# Fitting an antibody to a helix on a bacterial DUF7336 protein

The site on this bacterial DUF7336 domain-containing protein posed a problem of mixed chemistry. Along one helix and its surroundings, oily side chains lay among charges of both signs. A binder had to cover the former without depriving the latter of water or a polar partner.

Target sequence: MNTVFLLHHVHEFDDGHEDVKLIGVFSTEAFARAAQQKVADLPGFRERPAGFSIDEHQVDDHIGWLEGYVTIQQVGE

Starting antibody variable domains: VH: QVQLVQSGAEVKKPGSSVKVSCKASGYTFSDYLNHWVRQAPGQGLEWIGYILAGYGLTEYNQKFKDKATITADESTNTAYMELSSLRSEDTAVYYCARLQGRDDYWGQGTLVTVSS VL: DIQMTQSPSTLSASVGDRVTITCSASSSVLNLHWYQQKPGKAPKLLIYTADQLLSGVPARFSGSGSGTEFTLTISSLQPDDFATYYCHQSDLYSDTFGQGTKVEVK

Modelled complex:
Amino acid sequence: MNTVFLLHHVHEFDDGHEDVKLIGVFSTEAFARAAQQKVADLPGFRERPAGFSIDEHQVDDHIGWLEGYVTIQQVGE
Amino acid sequence: QVQLVQSGAEVKKPGSSVKVSCKASGYTFSDYLNHWVRQAPGQGLEWIGYILAGYGLTEYNQKFKDKATITADESTNTAYMELSSLRSEDTAVYYCARLQGRDDYWGQGTLVTVSS
Amino acid sequence: DIQMTQSPSTLSASVGDRVTITCSASSSVLNLHWYQQKPGKAPKLLIYTADQLLSGVPARFSGSGSGTEFTLTISSLQPDDFATYYCHQSDLYSDTFGQGTKVEVK
């Protein structure tokens, strides 16, 4: 079973806008945790330490957007 | 208060092995990288490797891959480094450390002397 | 592995001198730190992430640089500053120290 761990950092601004960074993709949670510690004191990250997250994903397990998507346009510009 | 307390000095003969301990207190030991660094007399610092005990991760400097074995006991918050096939050039002070940017803590060092 | 080279290896200086120590890396560095070490003691962190002065370290110390070239500067050397200084890079799989720069009395 092939899994990877994604390390992200999210900076949520006062207006609700989010800046999401993919820091890296790792073969184990342990490497993701080590990487988080290695970047924690860099600019931006040190001001928002709670923004880190590690998420597990299965390689080749899932295809999203199975129905495609639709773009909705407003008439009368 | 974060502390790293190492085992005492050792005198060893060539070809033997030694196991140095590093007991951590004042933080959740298993969640942080614990590093080992050596310094031969009159020489610079050499990184040996680290352990992330809560996740079973070890990484080594390639130079020490066949010399050092890093382990930990989470129940006692203690990291260990074993050196094998000791030679006279392994004579050094061995430090354990928590190296994380501004939260940098070092043990007092353990002198290992290898002589016939 | 990233190679770290410090220059100079030894530096003779007097109290009041401006001291500059450089550190060059073989490839771009994630984290660069500066340590001070006095004989018989463990290294002491001075500057983390290239330019951030650790709380309690005198303001005469400063760091700069990015990528592969970094400097530690002591603006006016004090008697307490005679020591050996190391740069240190830290990435996911390895840490590397420079060979050290000994700052000694002229």

All structures were modelled, and every effect on binding was a computational judgment of the predicted interface, never a measurement. Residues were numbered sequentially along each chain, not by an antibody numbering scheme.

The starting antibody used its binding loops, the CDRs, to straddle the target helix around Phe31, Gln37 and Lys38, reaching on to Asp41 and Arg46. Each variant carried one swap and was compared with the reference, the best design up to that point.

## Light-chain glutamine 52 to tryptophan

Swapping glutamine 52 to tryptophan in CDR-L2 gave a poorer predicted binder. The glutamine had packed against and hydrogen-bonded to the target's Arg46. Tryptophan lay against target Pro43 and Arg46 without that bond, and light-chain Leu30 and Thr49 lost some packing. Extra surface apparently could not replace a polar partner.

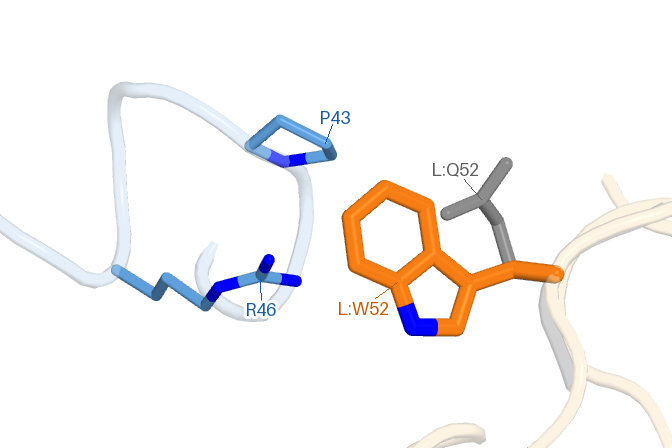
Light-chain glutamine 52 to tryptophan near target Pro43 and Arg46, with the old binder laid onto the new pose (old side chain gray, new orange, target blue). Here and below, any dashes link polar atoms that lie close in one sampled model; the text goes by what most predictions agree on, which may be fewer bonds.

## Light-chain aspartate 95 to glutamine

With aspartate 95 changed to glutamine in CDR-L3, the design ranked far worse. The aspartate had formed a salt bridge with the target's Lys38, whereas the variant could not be placed reliably on the target. Glutamine kept polarity but gave up the charge, suggesting that this ion pair anchored the complex.

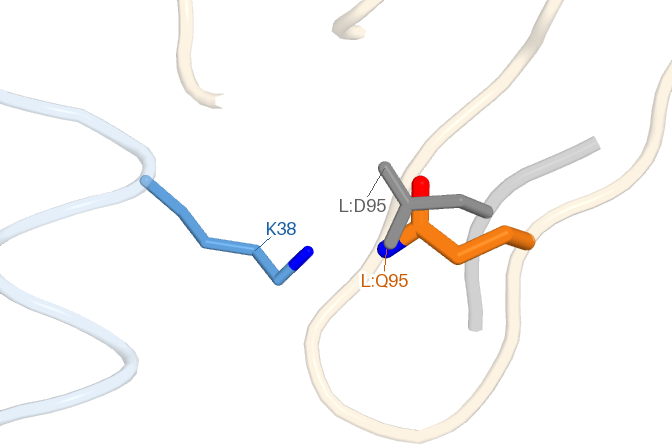
Light-chain aspartate 95 to glutamine, with target Lys38.

## Heavy-chain glutamine 100 to arginine

Glutamine 100 to arginine, in CDR-H3, left the ranking about level. Both side chains rested against the target's Gln37, though heavy-chain Arg102 lost its backbone hydrogen bond to target Asp41. The added charge found no salt bridge.

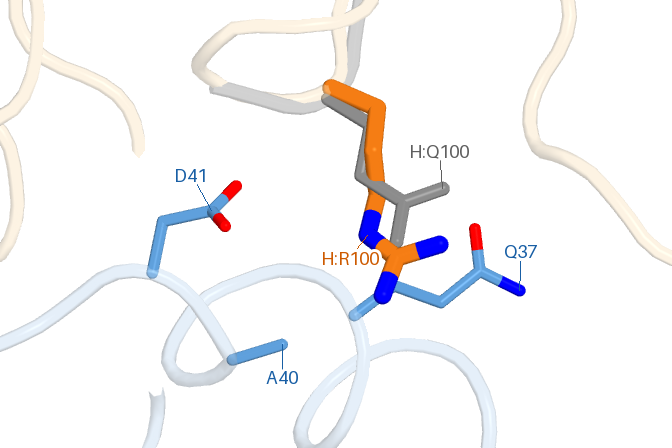
Heavy-chain glutamine 100 to arginine, with target Gln37, Ala40 and Asp41.

## Heavy-chain tyrosine 50 to phenylalanine

Changing tyrosine 50 to phenylalanine in CDR-H2 made little difference to predicted binding. Tyrosine had only grazed the target's Ala34 and Lys38, and phenylalanine grazed just Lys38. Heavy-chain Leu52 gained packing on target Arg33 and Ala34. The hydroxyl seemed dispensable.

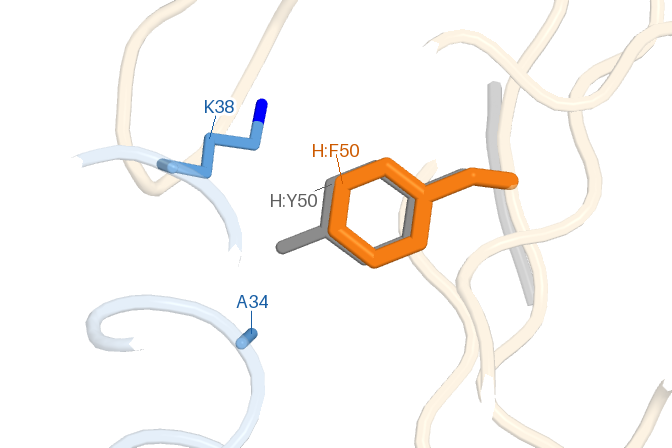
Heavy-chain tyrosine 50 to phenylalanine, with target Ala34 and Lys38.

## Light-chain leucine 30 to methionine

The variant taking leucine 30 to methionine in CDR-L1 ranked about the same. Leucine had packed on the target's Lys38 and Val39, while methionine merely brushed Val39 and Leu42. New contacts from heavy-chain Leu52 and Gly101 may have compensated, or a loosely fitting nonpolar side chain may have sufficed.

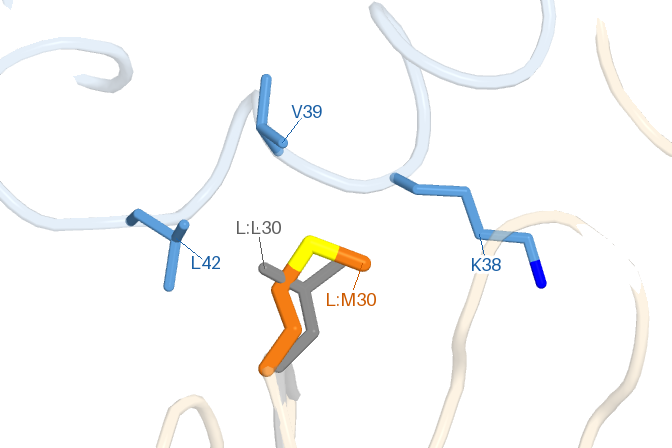
Light-chain leucine 30 to methionine, with target Lys38, Val39 and Leu42.

## Light-chain asparagine 31 to lysine

Asparagine 31 to lysine, in CDR-L1, ranked worse. Lysine kept asparagine's hydrogen bond to the backbone of target Lys38 and added packing on Lys38 and Leu42. Elsewhere, heavy-chain Arg102 lost its salt bridge to target Asp41, heavy-chain Leu33 traded its backbone bond to target Gln37 for packing, and light-chain Leu30 slipped off Lys38. A positive charge beside the target's lysine was a plausible liability.

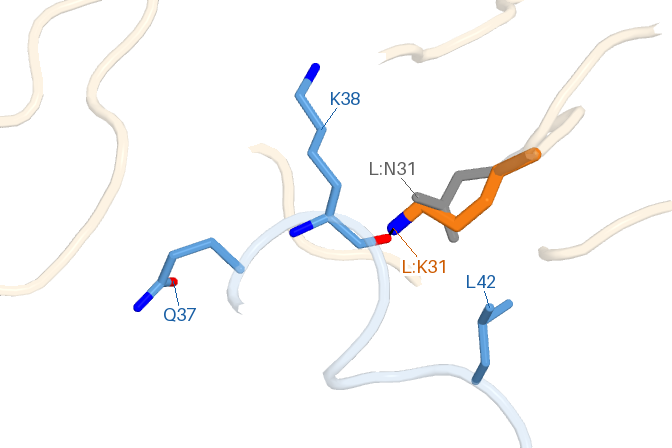
Light-chain asparagine 31 to lysine, with target Gln37, Lys38 and Leu42.

## Light-chain asparagine 31 to phenylalanine

Predicted binding held steady when asparagine 31 went to phenylalanine. The ring replaced the hydrogen bond with packing on the target's Lys38 and Val39. The surrounding losses matched those of the lysine variant, which pointed to charge as the likelier cause of that earlier drop.

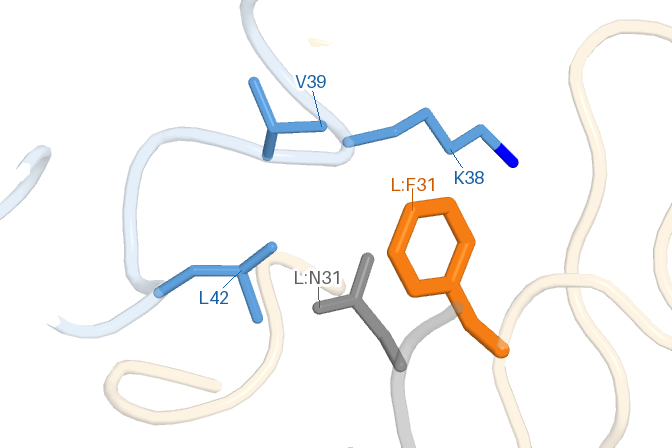
Light-chain asparagine 31 to phenylalanine, with target Lys38, Val39 and Leu42.

## Light-chain leucine 92 to arginine

Replacing leucine 92 with arginine in CDR-L3 made a far poorer predicted binder. Leucine had nestled among the target's Phe26, Phe31, Ala34 and Ala35, and with arginine no dependable binding arrangement emerged. Burying a long, charged side chain in that oily patch was probably too costly.

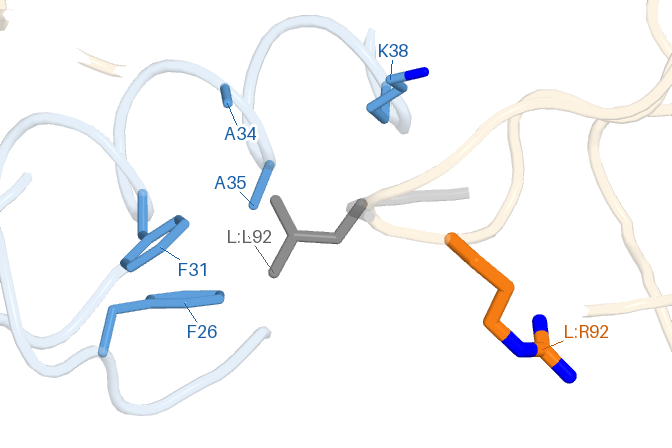
Light-chain leucine 92 to arginine, laid onto the earlier design's pose, with target Phe26, Phe31, Ala34, Ala35 and Lys38.

## Light-chain asparagine 31 to methionine

Asparagine 31 to methionine ranked level with the reference. Methionine leaned on the target's Lys38 without a hydrogen bond. Heavy-chain Arg102 again lost its salt bridge, this time approaching the like charge of target Arg46. As with phenylalanine, an uncharged replacement seemed acceptable.

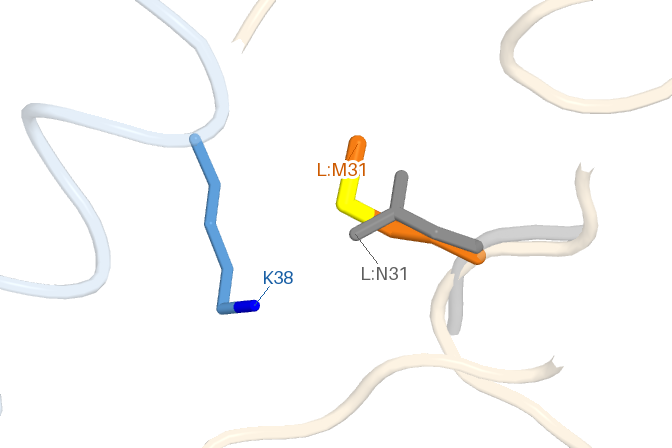
Light-chain asparagine 31 to methionine near target Lys38, with the old binder laid onto the new pose.

## Heavy-chain leucine 33 to isoleucine

Swapping leucine 33 to isoleucine in CDR-H1 gave a better predicted binder, which became the reference. Leucine had offered a backbone hydrogen bond to the target's Gln37. Isoleucine kept it while also packing on Ala34 and Gln37. Heavy-chain Leu52 settled against target Arg33 and Ala34, and heavy-chain Gln100 against target Lys38.

Branching closer to the backbone probably suited this stretch of helix. The lysine and phenylalanine variants at light-chain position 31 had shown similar packing from heavy-chain Leu33, but without the bond, so having both may have mattered.

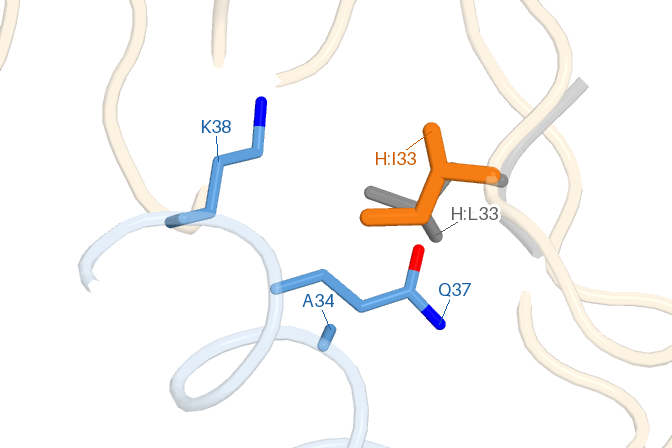
Heavy-chain leucine 33 to isoleucine, with target Ala34, Gln37 and Lys38.

## Light-chain aspartate 91 to asparagine

On the new reference, aspartate 91 to asparagine in CDR-L3 left predicted binding essentially unchanged. Both residues hydrogen-bonded to the target's Lys38 through their own backbone. That likely explained why this charge could go while that of light-chain Asp95 could not.

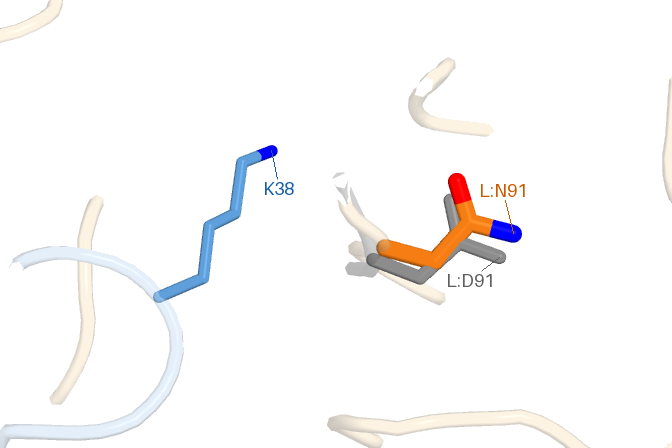
Light-chain aspartate 91 to asparagine, with target Lys38.

## Heavy-chain tyrosine 32 to leucine

Tyrosine 32 to leucine, in CDR-H1, ranked neither better nor worse. Each side chain only skimmed the target's Gln37. Hydrogen bonds appeared from heavy-chain Arg98 to target Gln37 and from heavy-chain Gln100 to target Lys38, but brought no evident benefit.

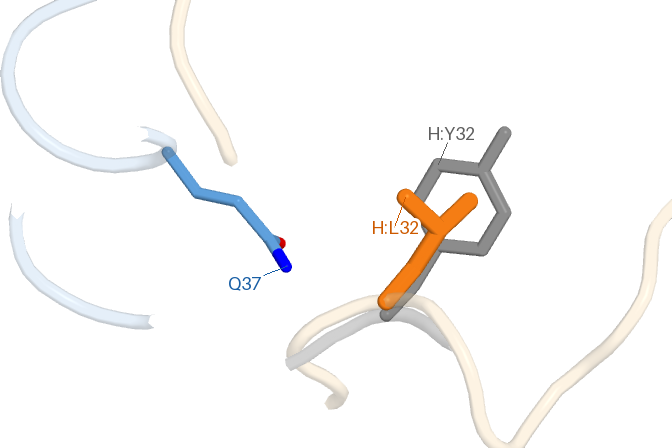
Heavy-chain tyrosine 32 to leucine, with target Gln37.

## Light-chain threonine 49 to leucine

The design ranked far worse with threonine 49 changed to leucine in CDR-L2. Threonine had fitted against the target's Asp41 and Leu42, but leucine retained only Leu42. Light-chain Tyr48 also lost its packing on target Asp41, as did light-chain Gln52 on target Arg46. A bulkier, nonpolar residue seemed to pry this charged edge apart.

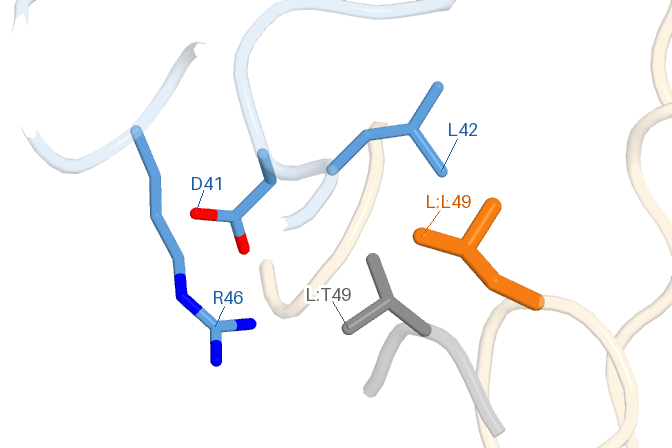
Light-chain threonine 49 to leucine, with target Asp41, Leu42 and Arg46.

## Light-chain leucine 30 to glutamate

Leucine 30 to glutamate, in CDR-L1, yielded a much poorer predicted binder. Where leucine had touched the target's Lys38 and Val39, glutamate made no lasting contact. Light-chain Tyr48 and Thr49 lost their packing on target Asp41, although Tyr48 gained a hydrogen bond to target Arg46. Since methionine had been tolerated, the likely trouble was a charge facing nonpolar surface, even with a lysine nearby.

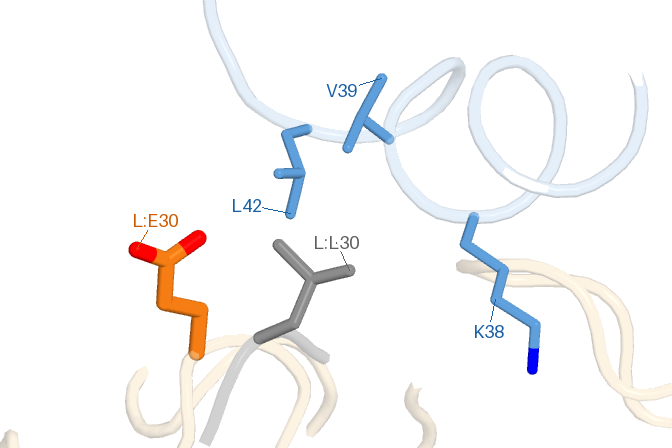
Light-chain leucine 30 to glutamate, with target Lys38, Val39 and Leu42.

## Heavy-chain tyrosine 50 to phenylalanine, with Ile33 present

Repeated on the isoleucine-bearing reference, tyrosine 50 to phenylalanine again ranked about the same. Faint contact with the target's Ala34 and Lys38 narrowed to Lys38 alone, consistent with a peripheral role for the hydroxyl.

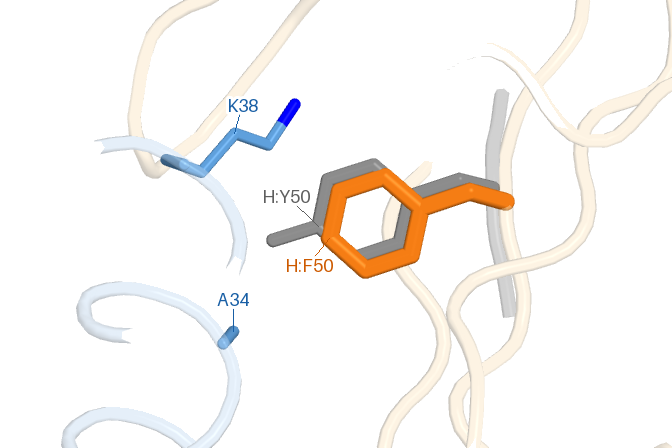
Heavy-chain tyrosine 50 to phenylalanine, with target Ala34 and Lys38.

## Light-chain tyrosine 93 to arginine

Changing tyrosine 93 to arginine in CDR-L3 ranked better, and the swap joined heavy-chain Ile33 in the reference. Both residues packed on the target's Phe31, and heavy-chain Gln100 gained a hydrogen bond to target Lys38. That bond had appeared before without benefit, so the contacts did not clearly explain the gain. Arginine can interact favorably with an aromatic ring, and perhaps did so here while keeping its charge near water.

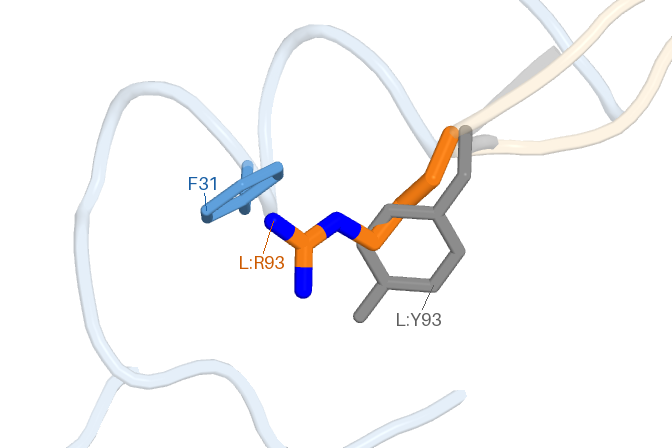
Light-chain tyrosine 93 to arginine, with target Phe31.

## Heavy-chain leucine 52 to tyrosine

Leucine 52 to tyrosine, in CDR-H2, was a poorer predicted binder. Tyrosine preserved leucine's packing on the target's Arg33 and Ala34, and added packing and a hydrogen bond to Gln37. The richer contacts left the drop unexplained, though the larger ring may have been an awkward fit.

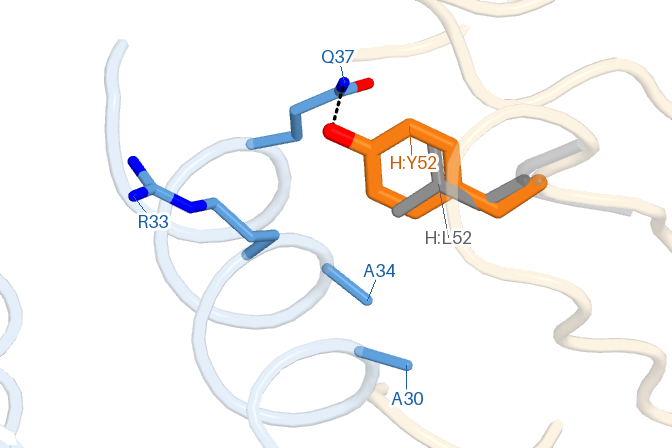
Heavy-chain leucine 52 to tyrosine, with target Ala30, Arg33, Ala34 and Gln37.

## The resulting design

The best design carried heavy-chain leucine 33 to isoleucine and light-chain tyrosine 93 to arginine. It ranked far better than the start, and its interface was predicted with confidence.

Final sequences: VH: QVQLVQSGAEVKKPGSSVKVSCKASGYTFSDYINHWVRQAPGQGLEWIGYILAGYGLTEYNQKFKDKATITADESTNTAYMELSSLRSEDTAVYYCARLQGRDDYWGQGTLVTVSS VL: DIQMTQSPSTLSASVGDRVTITCSASSSVLNLHWYQQKPGKAPKLLIYTADQLLSGVPARFSGSGSGTEFTLTISSLQPDDFATYYCHQSDLRSDTFGQGTKVEVK

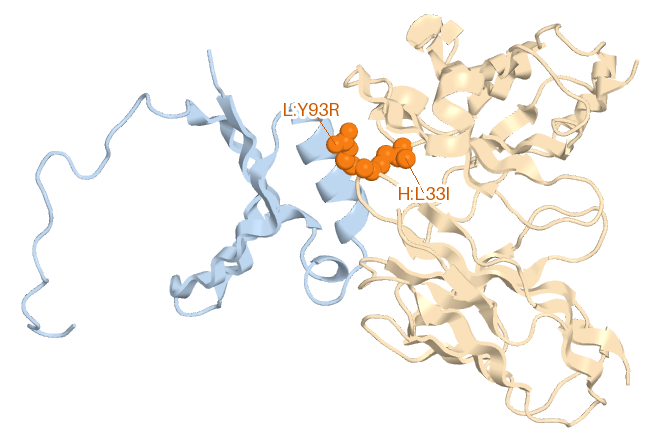
The final complex, with the target pale blue, the binder pale orange and the changed side chains as orange spheres.

## What this target wanted from a binder

The predictions favored a nonpolar anchor and a charged one in CDR-L3: light-chain Leu92 in the patch around target Phe26 and Phe31, and light-chain Asp95 paired with target Lys38. Beside them, arginine was preferred to tyrosine at light-chain position 93.

Along the helix, they favored compact aliphatic residues, heavy-chain Ile33 and Leu52, over target Ala34, and a nonpolar light-chain residue 30 near target Val39. Toward target Asp41 and Arg46, the polar light-chain Thr49 and Gln52 outranked larger, oilier replacements. Heavy-chain positions 32, 50 and 100 and light-chain position 91 tolerated the swaps tried.

The changes to avoid, by these predictions, were neutralizing light-chain Asp95, putting charge at light-chain positions 30 or 92, placing lysine at light-chain position 31, and adding bulk at light-chain positions 49 and 52 or heavy-chain position 52.